# Reading a minibinder's interface with a TCP domain-containing protein

The starting design is a 70-residue minibinder with two helices joined by a loop. It lies across a mostly helical surface of its target, a TCP domain-containing protein.

Target sequence: MDSQASKHLDWCLKKAEKEIEELKKQKKKARHRGLLKIEPNRKLAVGHLEKARHNLEVFRLLRKNNSSDWSITAGFYTLYHCFLAIAVKHGYESRNQTCTIALMETLQEQGKISIDREIIEFMKYEEDEKNHEDSLIELREDYTYGVDLEVKDEDQLDKIEKLCVEFIDVVKGIVYEGG

Starting binder: GLTPLERGIRRITREYRVAMRALAAELRAEARELGDPDGEDDDQYKIFELENRFLDKLADEIERQQALQQ

Predicted starting complex, target first:
């Protein structure tokens, strides 16, 4: 029986293929909003890992300077760039957050990676909150724009930082293991 | 008062707000014109690019302020 993640992954691959084909028929530059198979690319994976490390540094500085909403965003994209590093290491280019998460779940189900379930659930929760229809743009304005919010939840920021530090270490192993 | 870095963060946040409002208006106009059910998927991808760009701007500001304090 195919999992929900595996079925979503198939949809993501077909979405990218369809969009590229449609733009080609319109004689436009190829683009996609899904998931595309590529040659595994360690150099690109290292680049994503370095971006993740930069975002963790930004997280810490923003937290210290009372910008906790930007800190949460930096934490989310620290973990997300870690996911993208794994993706390109395994031969996938993703331009859709739901597709990236489905890819991580599928690779884990296949035994190709081992990701702490808490990280996947955090990323699914944050991505799901973003998909609320009329509140997506509004939530992001409040969430990222809320620099006038001093500190929202120190326990949440501690948890995010711990997840980021631990996952970057895991992903370093994944990215450099084949080298 | 605010440190130079805090002022930079506030400036970049203001720029982000302007850019995000412009993007939201663009996406609403595209949705009206095309009636495209995939318009919400476009929102997610374009918003990702915007937020990563502004995280990059924040990182650049931090590096700039660190260099000024050598």
């Amino acid at each position: 029986m195919d999992s929900q993640a595996s079925k979503h992954l198939d949809w993501c691959l077909k979405k990218a293929e369809k969009e590229i084909e449609e733009l080609k028929k319109q004689k436009k530059k190829a683009r996609h909003r899904g998931l595309l198979k590529i040659e595994p690319n360690r150099k690109l994976a290292v680049g994503h890992l370095e971006k993740a490390r930069h975002n963790l540094e930004v997280f810490r500085l923003l937290r210290k300077n009372n910008s906790s909403d930007w800190s949460i965003t930096a934490g989310f994209y620290t973990l997300y760039h870690c996911f993208l590093a794994i993706a390109v290491k395994h031969g996938y280019e993703s331009r859709n957050q739901t597709c990236t998460i489905a890819l991580m779940e599928t690779l884990q189900e296949q035994g190709k990676i081992s990701i702490d379930r808490e990280i996947i659930e955090f990323m699914k929760y944050e991505e799901d909150e973003k998909n609320h229809e009329d509140s997506l743009i509004e939530l992001r304005e409040d969430y990222t724009y809320g620099v006038d919010l001093e500190v929202k939840d120190e326990d949440q920021l501690d948890k995010i930082e711990k997840l980021c530090v631990e996952f970057i270490d895991v992903v370093k192993g994944i990215v450099y293991e084949g080298g | 008062g605010l440190t130079p870095l805090e002022r930079g963060i506030r400036r970049i946040t203001r720029e982000y707000r302007v850019a995000m409002r412009a993007l939201a208006a663009e996406l609403r106009a595209e949705a009206r014109e095309l009636g495209d059910p995939d318009g919400e998927d476009d929102d997610q991808y374009k918003i990702f690019e915007l937020e990563n760009r502004f995280l990059d701007k924040l990182a650049d500001e931090i590096e700039r302020q660190q260099a000024l304090q050598q």

Binder helix 2 runs over target L62, W70, Y77 and Y80. Helix 1 also meets target W70, while the connecting loop pairs acidic side chains with target K15 and R33.

All structures and changes in binding described here come from computation, and none has been measured. Each mutant is built on, and compared with, the best design so far, called the incumbent.

## Around target W70 and Y77

Mutating Y to V at position 16 gives a large predicted loss. In the starting design, this helix 1 tyrosine rests against target W70. Valine is much shorter and less comfortable in a helix, so it plausibly cannot maintain that contact. The mutant has no reliable placement on the target, which leaves its new contacts unknown.

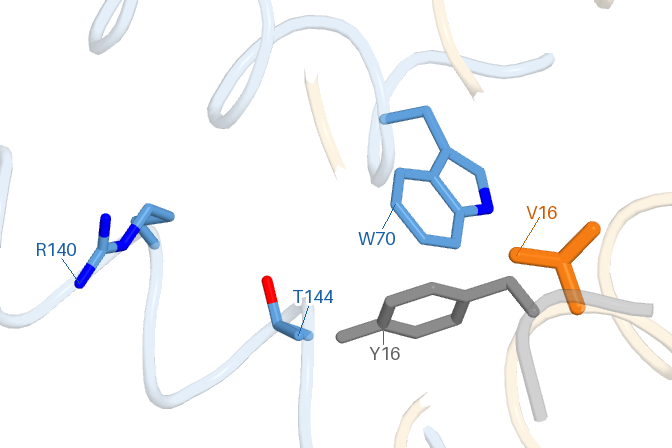
Y to V at position 16, with the old side chain in gray, the new one in orange, and target W70, R140 and T144 in blue. These views use one predicted model apiece and draw its polar contacts as dashes; some don't hold up in repeat predictions, and the text doesn't count them.

With Y to E at position 16, predicted binding is again far weaker, and no trustworthy complex emerges. Glutamate reaches farther than valine but offers a charge where target W70 had an aromatic neighbor. Together, the two mutants suggest that this site needs a large, flat side chain, and the tyrosine stays.

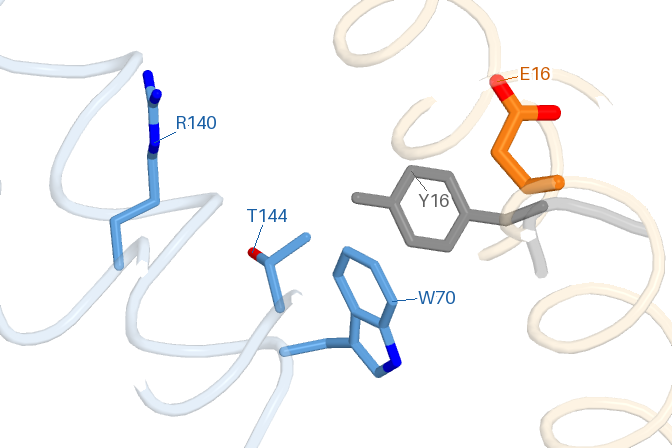
Y to E at position 16, beside target W70, R140 and T144.

Combining E to R at position 51, L to F at position 55 and Q to G at position 66 is strongly disfavored by the calculation. Binder E51 originally hydrogen-bonds to target Y77 and pairs with target R140, L55 nestles among target W70, T73, A74 and Y77, and Q66 grazes target L61. Charge reversal, crowding and a helix-loosening glycine are all possible causes. The pose is too uncertain to interpret, and none is tested alone.

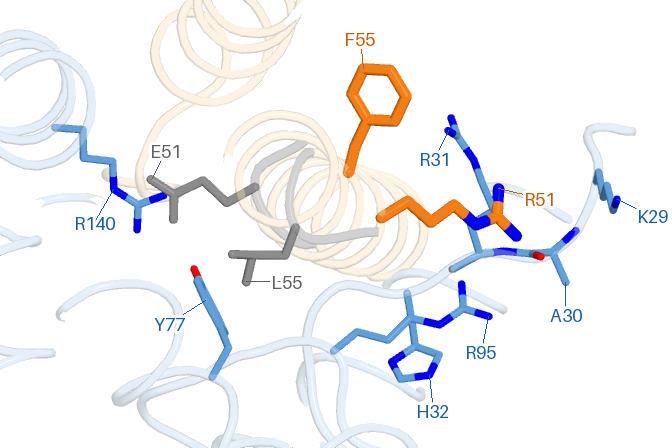
L to F at position 55 and E to R at position 51, laid onto the earlier pose, with target residues including Y77, R95 and R140.

## Helix 1 and the charged patch around target K130 and D134

A to R at position 24 outperforms the starting design in silico and becomes the incumbent. The alanine lies against target I137, whereas the arginine forms a salt bridge with target D134. The binder also shifts, bringing its F48 against target H81. A long, positive side chain suits this acidic stretch, though the benefit may owe something to the repositioning too.

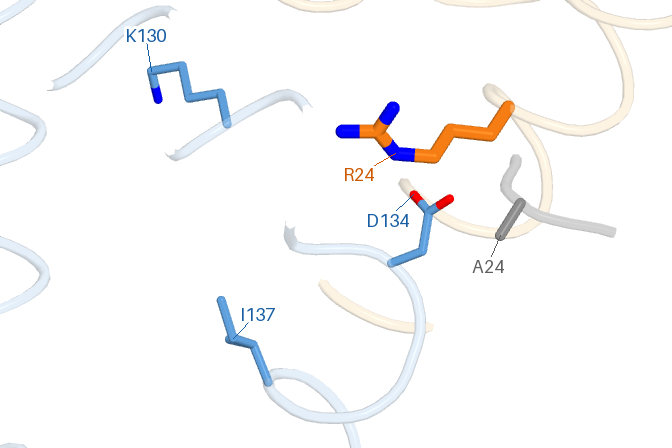
A to R at position 24, with target K130, D134 and I137.

Predicted binding is about unchanged by E to A at position 51. In the shifted pose, the glutamate hydrogen-bonds to target Y77 and pairs with target K130. Alanine keeps only the packing against that tyrosine. Elsewhere, binder E30 finds target R31 and binder L34 meets target E19, so the lost polar contacts seem either minor or replaceable.

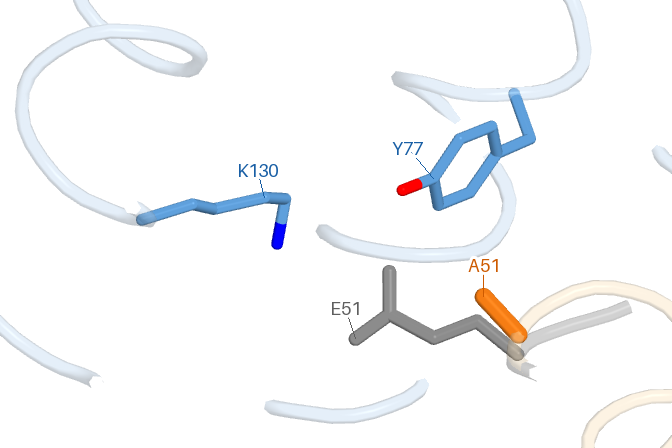
E to A at position 51, with target Y77 and K130.

A mutant carrying I to L at position 9, R to P at position 24 and E to A at position 63 ties with the incumbent in silico. Position 9 stays in light contact, proline gives up the bridge to target D134, and alanine loses a faint touch on target L61. Proline usually strains a helix, but here the pose moves, with binder E30 engaging target R31 and binder E33 reaching target L23 and Q26. Those contacts may compensate. The incumbent keeps R24.

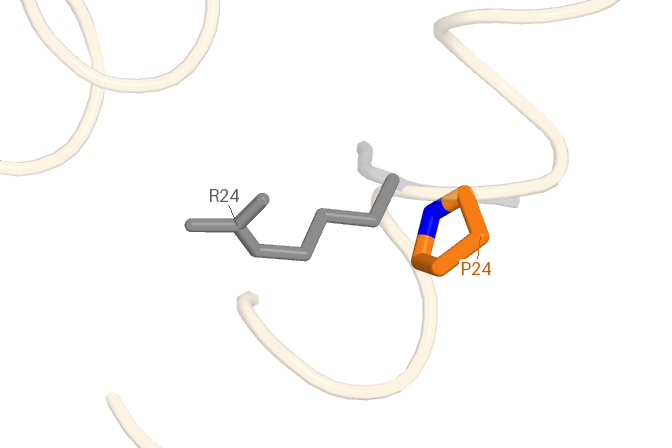
R to P at position 24, with the old binder laid onto the new pose and no target residue near enough to draw.

## Helix 2, from target Q97 to V58

Q to N at position 44 makes little predicted difference. Glutamine sits against target Q97, while the shorter asparagine only skims target R33, R95 and N96. The exact reach of this amide appears unimportant, and the mutation is not kept.

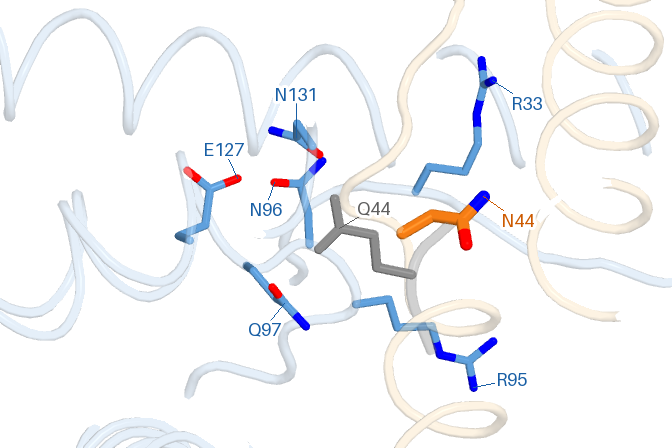
Q to N at position 44, among target residues including R33, R95, N96 and Q97.

The calculation is also indifferent to D to S at position 41, N to H at position 52 and A to L at position 59 together. Serine replaces a glancing contact on target N131 with a hydrogen bond to target R33. Histidine trades a hydrogen bond to target N55 for one to target H81 and leans on target Y77. Leucine touches target V58, as alanine already does. The contacts look richer but bring no net advantage.

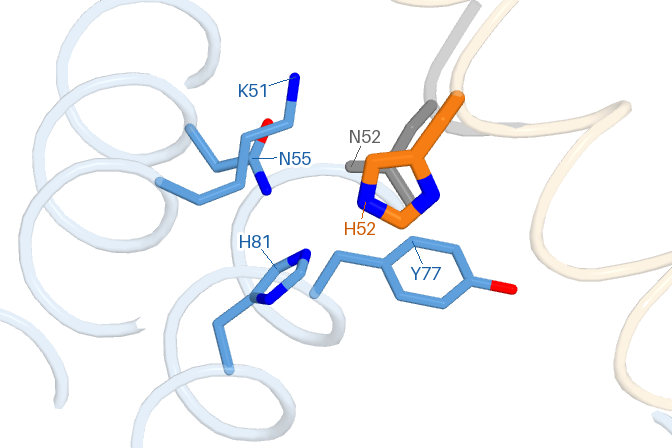
N to H at position 52, with target K51, N55, Y77 and H81.

## The aromatic face and its rim

T to F at position 13 underperforms in silico. Threonine hydrogen-bonds to target W70, and phenylalanine can only pack against it. New contacts from binder E30 and E33 to target R31 and Q26 do not make up the difference. Tryptophan carries a ring NH as well as a greasy face, and a small polar partner seems the better match here.

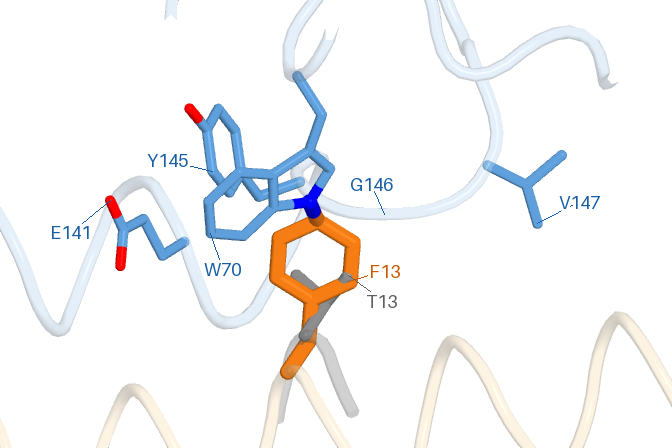
T to F at position 13, with target W70, E141, Y145, G146 and V147.

F to A at position 48 brings a predicted gain and is carried forward. Phenylalanine contacts target Y77, Y80, H81 and L84, while alanine retains just the tyrosines. Binder L34 gains contact with target E19, and binder E51 loses its hydrogen bond to target Y77. The contacts alone do not explain the gain. One possibility is that a methyl group lets the helix settle more easily on an already bulky surface.

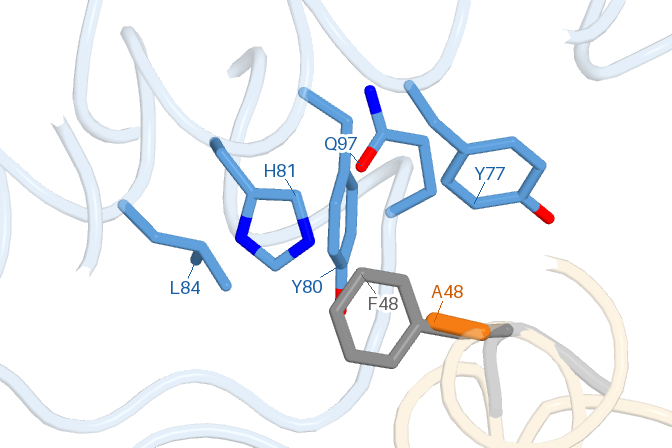
F to A at position 48, facing target Y77, Y80, H81, L84 and Q97.

With I to F at position 9, D to I at position 42 and F to Y at position 54, predicted binding is stronger, and all three join the incumbent. Phenylalanine settles against target S67, which isoleucine only brushes. Position 42 surrenders its salt bridge to target K15, and position 54 loosens its contact with target W70. The loop's contacts also reorganize: binder D41 replaces D36 as the partner of target R33, despite approaching the like-charged target E19, and binder D43 moves onto target R95. No single mutation can be credited.

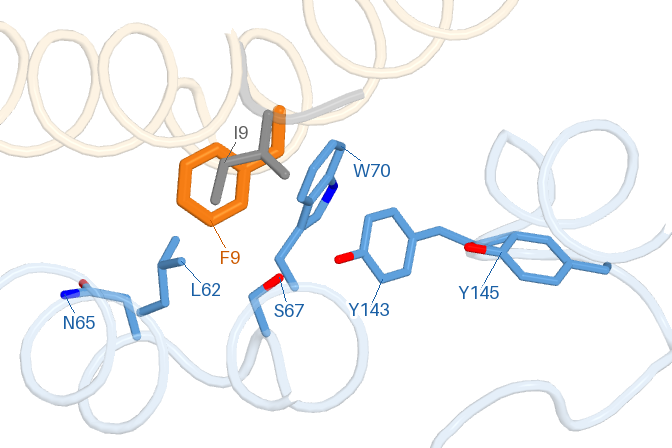
I to F at position 9, with target residues including S67, W70 and Y145.

Changing E to I at position 51 yields neither a predicted gain nor a loss. The glutamate now lies on target Y77, close to the like charge of target E133. Isoleucine removes that repulsion and adds contact with target T73, but binder L55 loses its own contact with that threonine, so the effects may cancel.

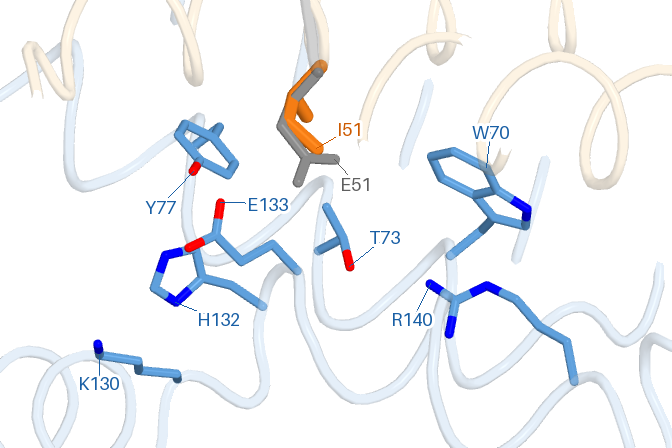
E to I at position 51, with target residues including T73, Y77 and E133.

L to F at position 2 performs about like the incumbent in silico. Leucine has no persistent partner, whereas phenylalanine reaches target Y145. A contact so near the end of the chain may be too mobile to add much.

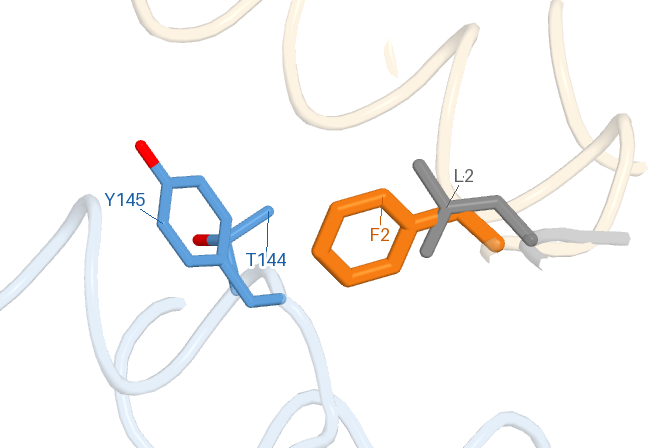
L to F at position 2, near target T144 and Y145.

After L to I at position 55, predicted binding stays level. Leucine fits among target V58, W70, T73, A74 and Y77. Isoleucine, which branches closer to the backbone, keeps target V58, W70 and A74. An aliphatic side chain of the same size apparently fills enough of the site, and leucine remains.

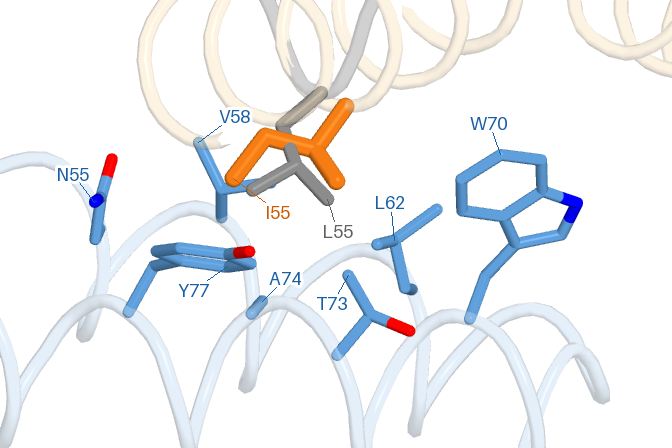
L to I at position 55, with target residues including V58, W70, T73, A74 and Y77.

## The polar edges and the loop at target R95

R to M at position 21, E to S at position 51 and D to L at position 56 are jointly neutral in the calculation. Methionine drops a salt bridge to target E138, and leucine reduces a hydrogen bond with target H54 to a passing contact. Serine stays on target Y77 without placing a charge near target E133, while binder L55 slips off target T73. The lost polar contacts may be worth little, or relief of the repulsion may offset them.

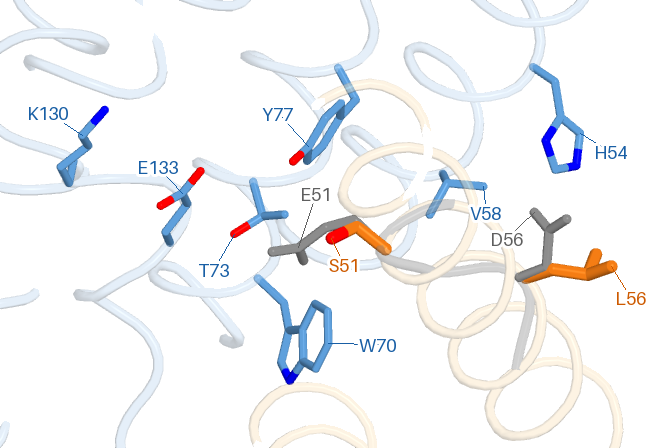
E to S at position 51 and D to L at position 56, with target residues including H54, Y77 and E133.

Introducing D to Q at position 43, Q to L at position 44 and L to F at position 58 produces a large predicted loss. Binder D43 gives up its salt bridge to target R95, and Q44 its hydrogen bonds to the backbone of target R95 and Q97. Neither replacement finds a lasting partner. Phenylalanine keeps leucine's neighbors, target L62 and W70, but the binder shifts and its T13, E30 and E33 lose contacts, even as E51 and N52 gain some. Detachment from the target loop, added bulk at position 58, or both could be responsible.

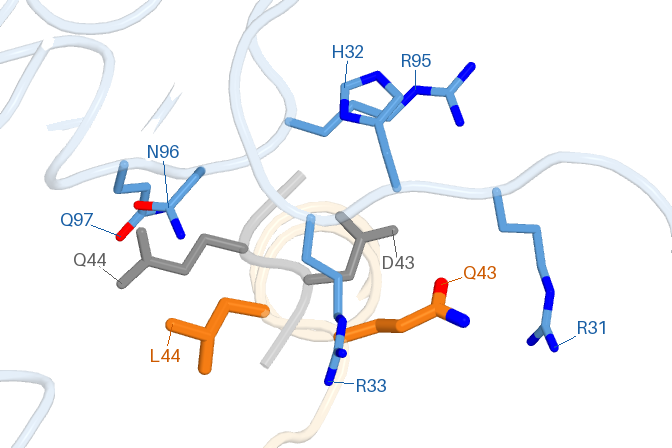
Q to L at position 44 and D to Q at position 43, with target residues including R33, R95, N96 and Q97.

R to E at position 14 leaves predicted binding much the same. Arginine forms a salt bridge with target E141, and glutamate makes no sustained contact. A new bridge between binder R28 and target E133 may cover the loss.

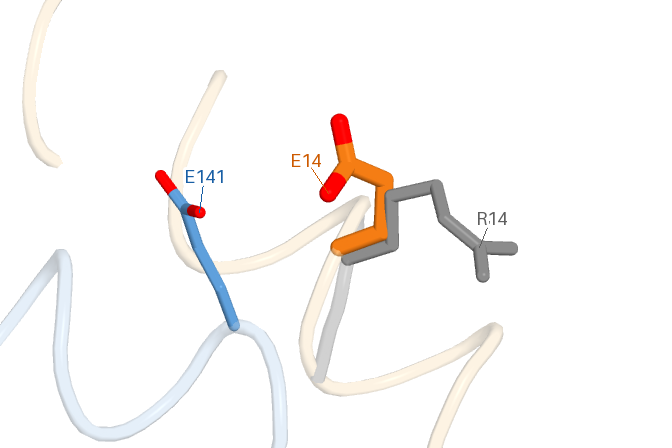
R to E at position 14, with target E141.

The mutant with R to A at position 10, D to K at position 36 and Q to A at position 44 matches the incumbent in silico and is not kept. Position 10 goes from no regular contact to grazing target T144. Lysine leaves the edge of target R33 to pair with target E19, though it also nears the positive target K15. Alanine loses the hydrogen bond to target Q97 but touches target N96 and preserves the main-chain bond to target R95, which may matter more than the side chain.

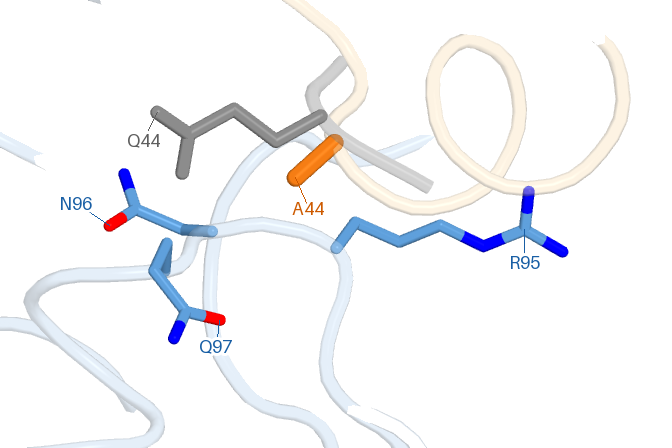
Q to A at position 44, with target R95, N96 and Q97.

## The interface as a whole

The best design carries A to R at position 24, F to A at position 48, I to F at position 9, D to I at position 42 and F to Y at position 54. Its predicted binding is far stronger than the starting design's, and its interface is modelled with confidence.

Final binder: GLTPLERGFRRITREYRVAMRALRAELRAEARELGDPDGEDIDQYKIAELENRYLDKLADEIERQQALQQ

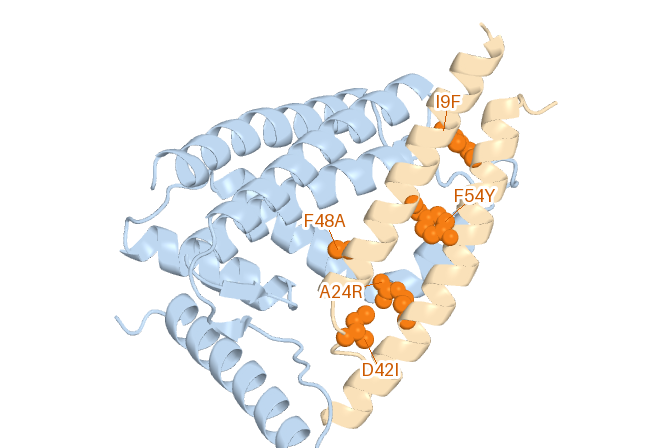
The final complex, with the target in pale blue, the binder in pale orange, and side chains that differ from the start as orange spheres.

The predictions favor a binder organized around target W70, with an aromatic ring at position 16, a small hydrogen-bonding residue at 13 and aliphatic packing from 55 and 58. Against target Y77 and Y80, they prefer alanine to phenylalanine at position 48, while position 51 accepts acidic, small or aliphatic residues.

At the edges, they favor arginine over alanine at position 24, part of a basic helix 1 face opposite target E133, D134, E138 and E141, although individual salt bridges look replaceable. Acidic binder residues 30, 33, 41 and 43 complement target K28, R31, R33 and R95, and position 44 holds the target's backbone. Binder F9, I42 and Y54 are supported only as a set.

The predictions argue against valine or glutamate at position 16 and a bulky ring at 13. Phenylalanine at 55 or 58, arginine at 51, glycine at 66 and disrupting positions 43 and 44 together also deserve caution, though those losses appear only in combined mutants.